# A minibinder against an acyl-CoA thioesterase

The target was an acyl-CoA thioesterase from Phycisphaerales, possibly a single domain of the enzyme. Its binding site comprised an exposed β-strand, a neighbouring helix and the surrounding loops.

Target sequence: MPSEPRPGTDLAPDRPIPSATEVRLRVRYNECDPMGLAHHASYPPWLEIARTELLRSCGISYAHLEQAGVFLVITRLAINYKAPARYDNEIVIGVSVTGGGRARIDHSYEVWLDANDGRGKSTLLATAESTLACVGADKRPRPLPQWLTPQAHTG

Starting binder, 63 residues: MSDEPYEATTVIEGNISKPDDPDHPLISGVAAISPDGRRALGYVLATDEWRWVPARPTRRPRR

Here is the predicted structure of the unmutated complex.
């Protein structure tokens, strides 16, 4: 048998993962203060939804990665809040793979108000950037599966 | 508050070179940011628990 493949290699999707996607969310009560303004605390979960949906669009979950010994951890997350979101707004979260290498993935994000119920983005609510590193179950850095590297993404 | 373009920033960092660094643990998710922006509720991989970990608000420009 050839040498053992990297952990997670057997999860490879049938096609390359897209380099970008958008998700749509409606702002919920528990995401807002009593005045109806979304807490800054609500933004990290929104960004996570977008980032994980990028993989899930090809049938891969972060949970599958972890079961295979591939853990993606945050080494940097920066969120720049521009304008408030409010209860019951529809928001669009764009996420893009912007860089990285063998063991790192960089993403950028934009959070937009969709004031026209799907007709288009109207107000930029926030921007963000993240860097994820790949570690194994031993918590030590390791290479990403090749299909998950930034260079393997398409679009 | 200052101008809306400078309202607030949150920065969270994890130390990949020292994964057990108590000030910058490696986290796999963030569930909340404290009102003052100085802590984030993160899932700490090393201890398998949700913990408040340091975050940095960026100083806003004054007008």
């Amino acid at each position: 048998m050839p040498s053992e493949p990297r952990p997670g290699t057997d999860l490879a999707p049938d096609r390359p993962i897209p380099s970008a996607t958008e998700v749509r969310l409606r702002v919920r009560y528990n995401e807002c203060d009593p005045m109806g303004l979304a807490h800054h605390a609500s933004y990290p979960p929104w960004l996570e939804i977008a980032r994980t949906e990028l993989l899930r669009s090809c049938g891969i979950s972060y949970a599958h990665l972890e079961q295979a010994g591939v853990f993606l951890v945050i080494t940097r997350l920066a969120i720049n809040y521009k304008a408030p979101a409010r209860y019951d707004n529809e928001i669009v979260i764009g996420v893009s793979v912007t860089g990285g290498g063998r063991a790192r993935i960089d993403h950028s994000y934009e959070v937009w108000l969709d004031a026209n119920d799907g007709r288009g983005k109207s107000t930029l609510l926030a921007t963000a950037e993240s860097t994820l590193a790949c570690v194994g179950a031993d918590k030590r850095p390791r290479p990403l599966p090749q299909w998950l590297t930034p260079q393997a993404h398409t679009g | 508050m200052s101008d809306e373009p400078y309202e607030a920033t949150t920065v969270i960092e994890g130390n990949i070179s020292k994964p057990d660094d108590p000030d910058h643990p490696l986290i796999s998710g963030v569930a909340a940011i404290s009102p003052d922006g100085r802590r984030a509720l993160g899932y700490v991989l090393a201890t398998d628990e949700w913990r408040w970990v340091p975050a940095r608000p960026t100083r806003r420009p004054r007008r």

Nothing was measured in a laboratory; every structure and outcome was a computer prediction.

The binder's first strand paired with the target's strand from Thr75 to Tyr81 through backbone hydrogen bonds, while its loops met hydrophobic side chains nearby. In each round, a script made substitutions in the template, meaning the best design so far.

## The C-terminal and pairing strands

The Pro57Phe/Arg59Trp variant of round 1 was predicted to be better able to bind the target. Neither original residue had made a steady contact. Phe57, in the binder's C-terminal strand, now lay against target His40, while Trp59 found no partner. The new ring contact was a plausible cause, though it was not tested separately. The variant became the template.

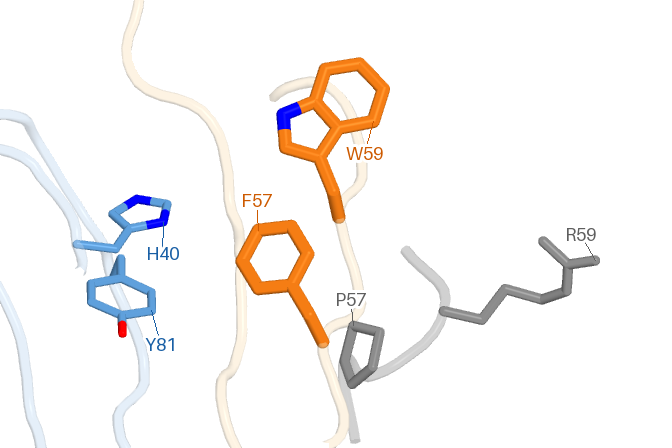
Pro57Phe/Arg59Trp with target His40 and Tyr81; in close-ups, old side chains are gray, new ones orange and target residues blue. Throughout, dashed lines are the polar contacts of just the one model drawn; the description keeps to bonds found in a majority of the models.

In round 2, Thr9Tyr/Ile27Glu greatly weakened the predicted association relative to the template and was discarded. Binder Thr9 had hydrogen-bonded to target Asn80, and loop residue Ile27 had met target Ile74 through both backbone bonding and hydrophobic contact. The variant could not be placed reliably. A charge beside Ile74 may have been costly, but the tyrosine could also have contributed.

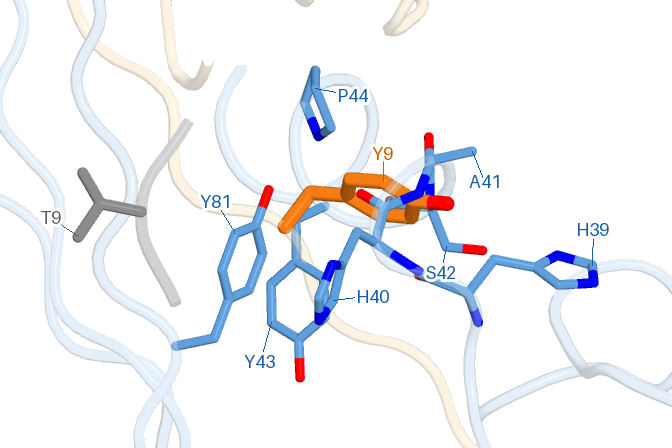
Thr9Tyr, with the variant laid onto the earlier pose, near target His40, Tyr43 and Tyr81.

Round 3 examined Thr10Leu/Asp48Arg, and the prediction was enhanced binding. In the pairing strand, Leu10 gave up threonine's hydrogen bond to target Tyr81 but kept the backbone bond to Ile79 and rested against both side chains. Position 48 had no steady partner before or after. Better hydrophobic contact was a likely explanation, and both substitutions were carried forward.

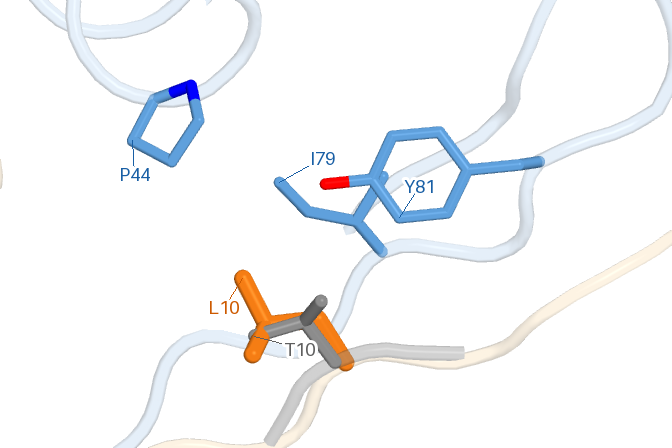
Thr10Leu with target Pro44, Ile79 and Tyr81.

Carrying Leu10Asn in round 4, the binder formed a weaker modelled interaction than the template, which was retained. Asparagine restored a hydrogen bond to target Tyr81 but lost the side-chain contact with Ile79. Binder Tyr6 and Trp59, which had settled against target His40, also lost those contacts. This single substitution suggested that nonpolar surface was worth more here than a hydrogen bond.

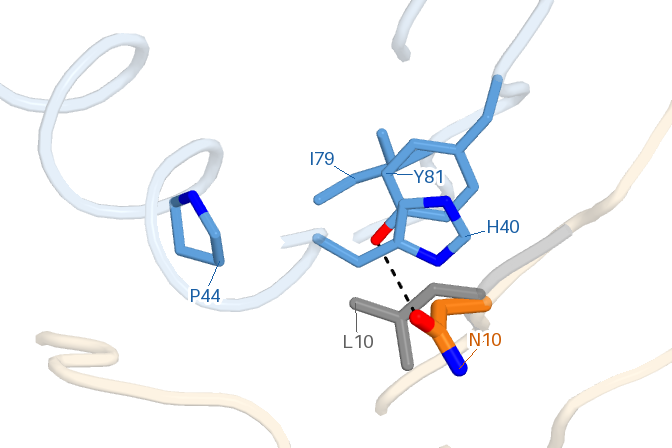
Leu10Asn with target His40, Pro44, Ile79 and Tyr81.

In round 5, Trp59Thr pushed predicted binding upward and was adopted. The tryptophan had leaned on target His40, whereas threonine made no steady contact. The contacts did not explain the gain, but they showed that a bulky residue touching the target need not help.

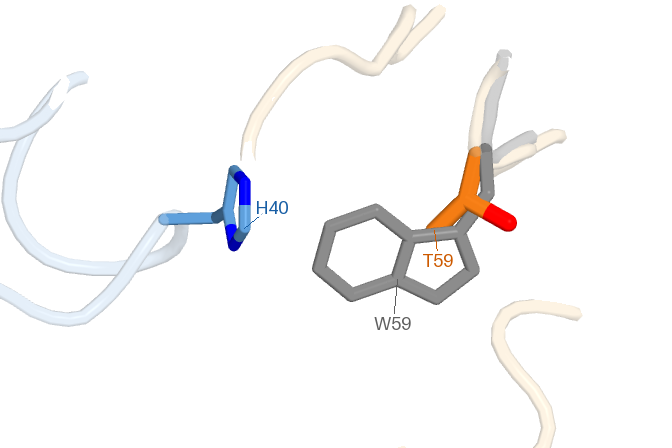
Trp59Thr with target His40.

## The loops and strands lining the site

The Ile16Tyr variant of round 6 was expected to be about as able to bind as the template, which stayed in place. In the loop after the pairing strand, Ile16 had touched target Ala133 and Pro141. Tyrosine kept both, reached Thr75 and Val135, and hydrogen-bonded to the backbone of Cys134. The site thus had room for a ring, without evident reward.

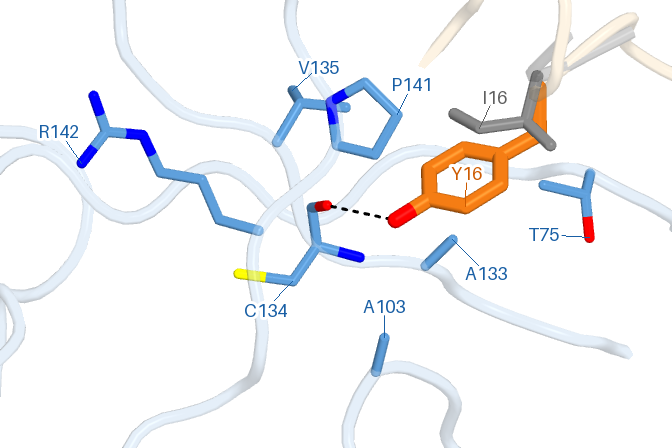
Ile16Tyr with target Thr75, Ala133, Cys134, Val135 and Pro141.

Relative to the template, Leu26Ala/Val30Gly in round 7 sharply weakened the computed association and was dropped. These binder loop residues had covered target Val73 and Pro44, respectively, and without them no dependable binding arrangement emerged. Trimming both removed hydrophobic surface, and glycine may also have loosened the loop.

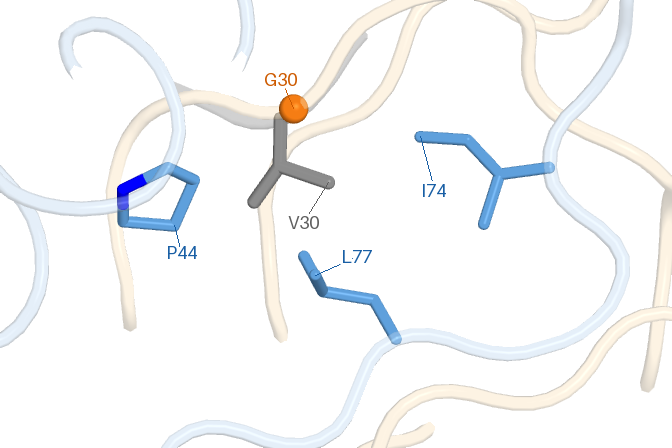
Val30Gly with target Pro44, Ile74 and Leu77.

Round 8 tested Glu7Asp/Ile33Val, for which the prediction was greatly reduced binding. Binder Glu7 had lain along target Lys82, but aspartate only grazed Tyr81. In the binder's second strand, Ile33 had reached target His40 and Ala41, while valine reached only Ala41. Each side chain was one carbon shorter, so lost reach may have mattered at either position. Neither substitution was kept.

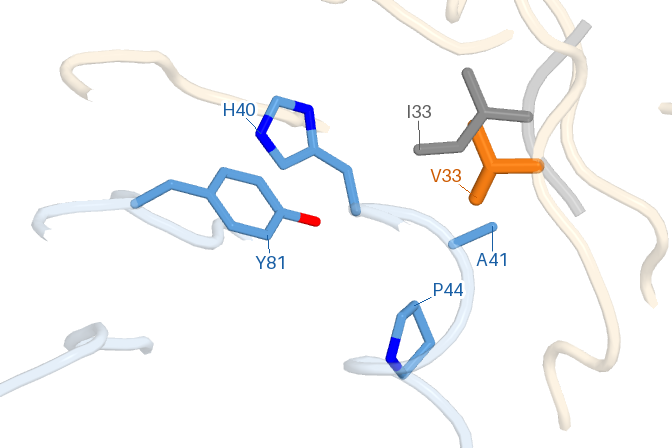
Ile33Val with target His40, Ala41, Pro44 and Tyr81.

With Glu7Leu/Ala8Thr/Ile16Gln/Leu26Arg in round 9, the binder's predicted interaction was far weaker than the template's. Its position on the target became uncertain, and it was set aside. The original residues had contacted target Lys82, Tyr81, the Ala133 and Pro141 pair, and Val73, respectively. Polar side chains at 16 and 26 seemed ill suited to their nonpolar partners, but no one substitution could be blamed.

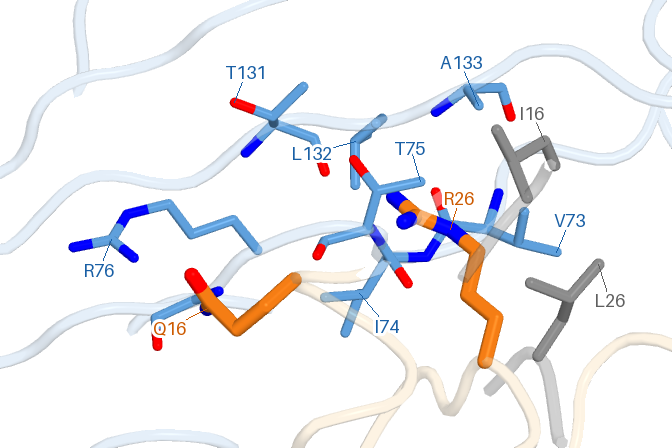
Ile16Gln/Leu26Arg, with the variant laid onto the earlier pose, near target Val73, Thr75 and Ala133.

## The pairing strand and its neighbours

In round 10, Ile12Val left predicted binding essentially where it was, and the template stood. Valine preserved the backbone bond to target Leu77 but lost isoleucine's side-chain contact with it. Binder Val30 now touched Leu77, perhaps compensating.

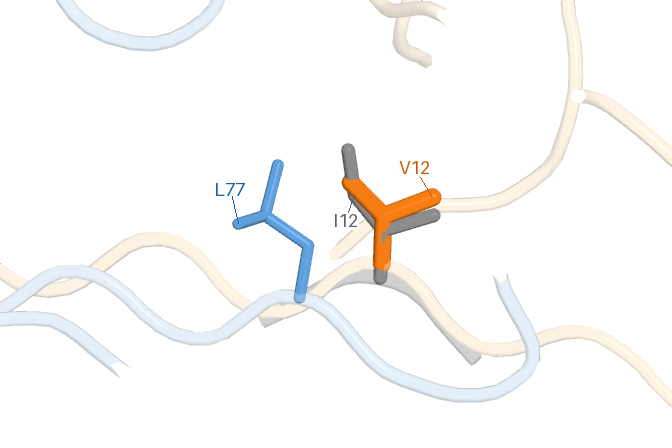
Ile12Val with target Leu77.

The Glu13Asp/Ile16His variant of round 11 was predicted to be much less able to bind and was rejected. Asp13 maintained the salt bridge that glutamate had made with target Arg76. His16, however, left target Ala133 and Pro141 for Thr75. Since tyrosine had been tolerated while still covering that patch, uncovering it was a reasonable suspect, although the shorter acid was not cleared.

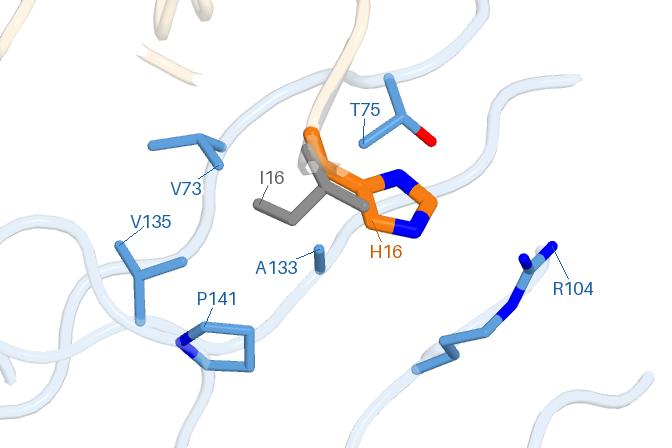
Ile16His with target Thr75, Ala133, Val135 and Pro141.

In round 12, Leu10Phe/Ala32Asp/Arg48Asp/Phe57Leu strengthened the modelled association relative to the template and replaced it. Phe10 extended leucine's contact with target Ile79 to Leu77 and Tyr81. Leu57 kept phenylalanine's contact with target His40 and added Tyr81. Unlike the arginine before it, the restored Asp48 formed a salt bridge with target Lys139, while position 32 still only brushed Ala41. Fuller packing and charge pairing may both have helped.

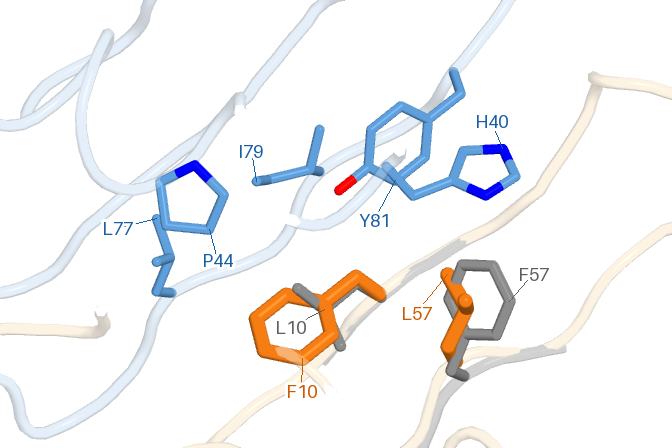
Leu10Phe/Phe57Leu with target His40, Pro44, Leu77, Ile79 and Tyr81.

## The surface around target His40 and Tyr81

Round 13 examined Tyr6Phe/Glu13Pro, and the prediction was a severe reduction in binding. Binder Tyr6 had nestled among target His40, Tyr81, Ala83 and Pro84, hydrogen-bonding to the backbone of Ala38 and, through its own backbone, to His40. Phenylalanine, which lacks the hydroxyl, held no steady contact. Pro13 lost the salt bridge to target Arg76 and may have distorted the pairing strand. Either change could have been responsible, and both were discarded.

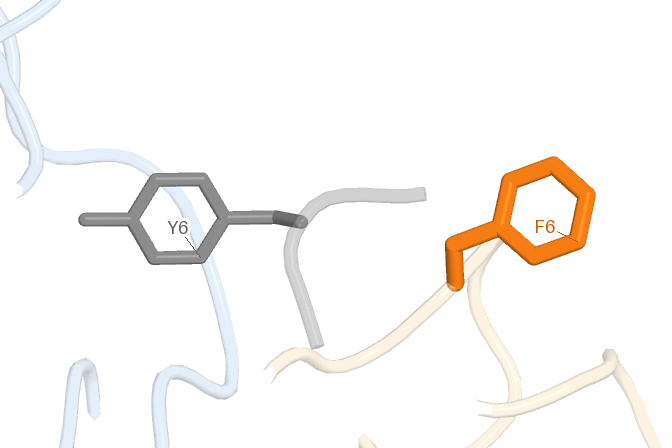
Tyr6Phe, with the old binder laid onto the new pose and no target residue close enough to draw.

Bearing Phe10Tyr/Ala31Gly in round 14, the binder made a much weaker computed interaction than the template and was not kept. Tyr10 retained the backbone bond to target Ile79 but lost the ring's contacts with Leu77, Ile79 and Tyr81. Gly31 lost alanine's faint contacts with target Ala41 and Pro45. The hydroxyl may have been unwelcome in a nonpolar spot, or glycine may have destabilized the second strand.

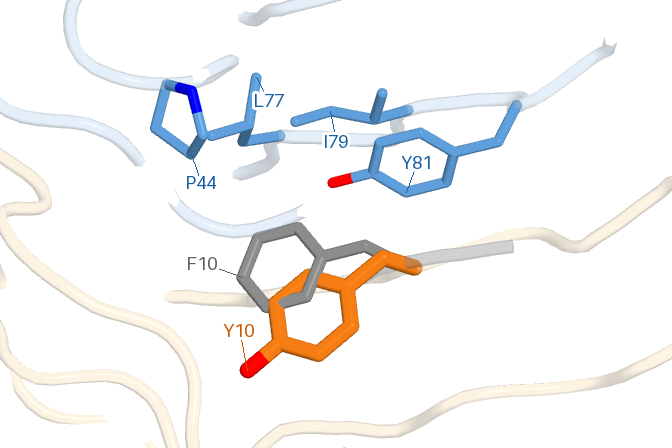
Phe10Tyr with target Pro44, Leu77, Ile79 and Tyr81.

In round 15, Phe10Leu/Asp48Glu moved predicted binding in neither direction to any clear extent, so the template remained. Leucine no longer reached target Leu77 but still met Ile79 and Tyr81, and glutamate preserved the salt bridge to Lys139. Hydrophobic character at 10 and negative charge at 48 apparently mattered more than exact shape.

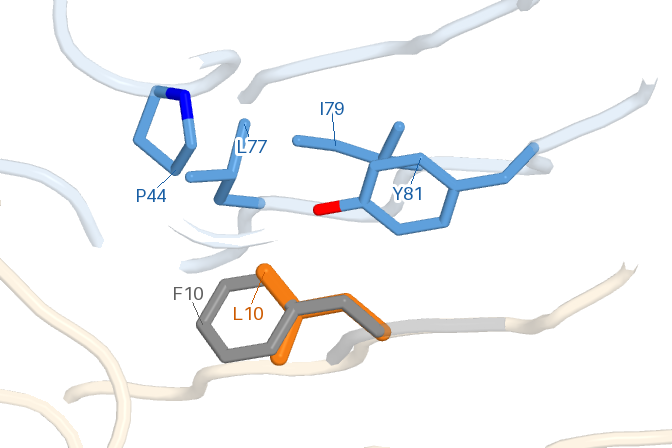
Phe10Leu with target Pro44, Leu77, Ile79 and Tyr81.

The Tyr6Glu/Gly14Phe variant of round 16 was expected to be far less able to bind and was dropped. Glu6 exchanged tyrosine's network for a glancing contact with target Tyr81. Phe14 kept glycine's backbone bond to target Thr75 and added contacts with Ile74 and Thr75, but binder Ile27 lost its side-chain contact with Ile74 and Asp48 its salt bridge. Loss of the tyrosine, crowding by the new ring, or both could have been the cause.

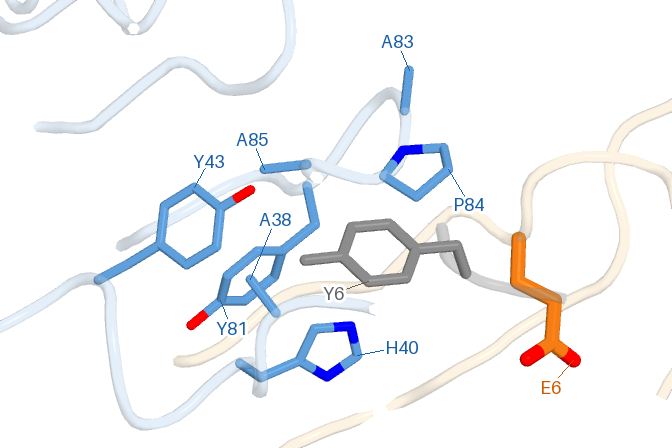
Tyr6Glu with target Ala38, His40, Tyr81, Ala83 and Pro84.

Relative to the template, Ala46Asn/Leu57Pro in round 17 greatly weakened the predicted association and was rejected. Binder loop position 46 only skimmed target Lys139 with either residue. Pro57 lost leucine's contacts with target His40 and Tyr81, while binder Phe10 slipped off Tyr81 and the Asp48 salt bridge disappeared. This agreed with round 1 in suggesting a role for position 57, though it was never changed alone.

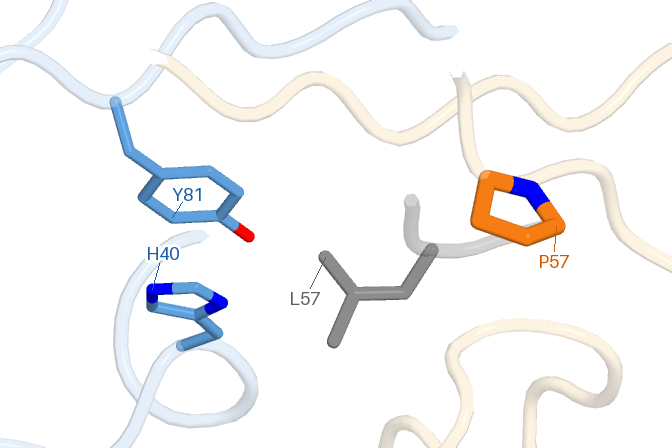
Leu57Pro with target His40 and Tyr81.

## What the predictions favored

The best design was the template from round 12, with a confidently modelled interface and far better predicted binding than the start. Its net substitutions were Thr10Phe/Ala32Asp/Pro57Leu/Arg59Thr.

Final binder: MSDEPYEATFVIEGNISKPDDPDHPLISGVADISPDGRRALGYVLATDEWRWVPARLTTRPRR

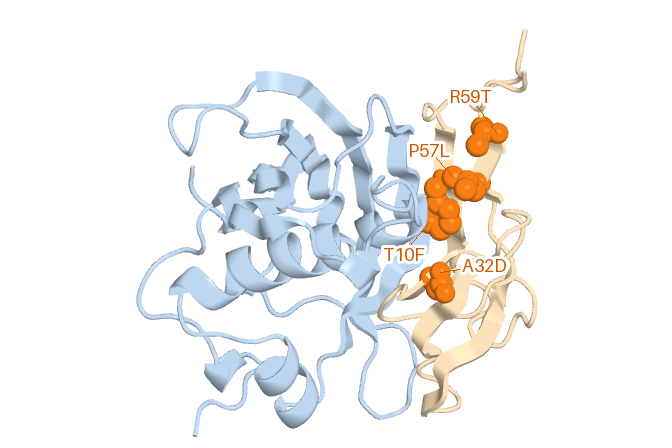
The final complex, with the target pale blue, the binder pale orange and side chains that differ from the start as orange spheres.

The predictions favored a binder strand paired with target Thr75 to Tyr81 through binder positions 8, 10, 12 and 14. They favored phenylalanine or leucine at binder position 10, over target Ile79 and Tyr81, with tyrosine at 6 and leucine or phenylalanine at 57 beside target His40. Isoleucine or tyrosine suited binder position 16, against target Ala133 and Pro141, and isoleucine or valine suited 12. The preferred designs also retained hydrophobic residues at 26, 27, 30 and 33, with Glu13 facing target Arg76 and an acid at 48 facing target Lys139.

Single substitutions argued against asparagine at binder position 10 and tryptophan at 59. Less certainly, because the changes came in combinations, the predictions disfavored replacing Tyr6, shortening Glu7, shrinking or charging the hydrophobic contacts, and placing proline or glycine in the binder's strands.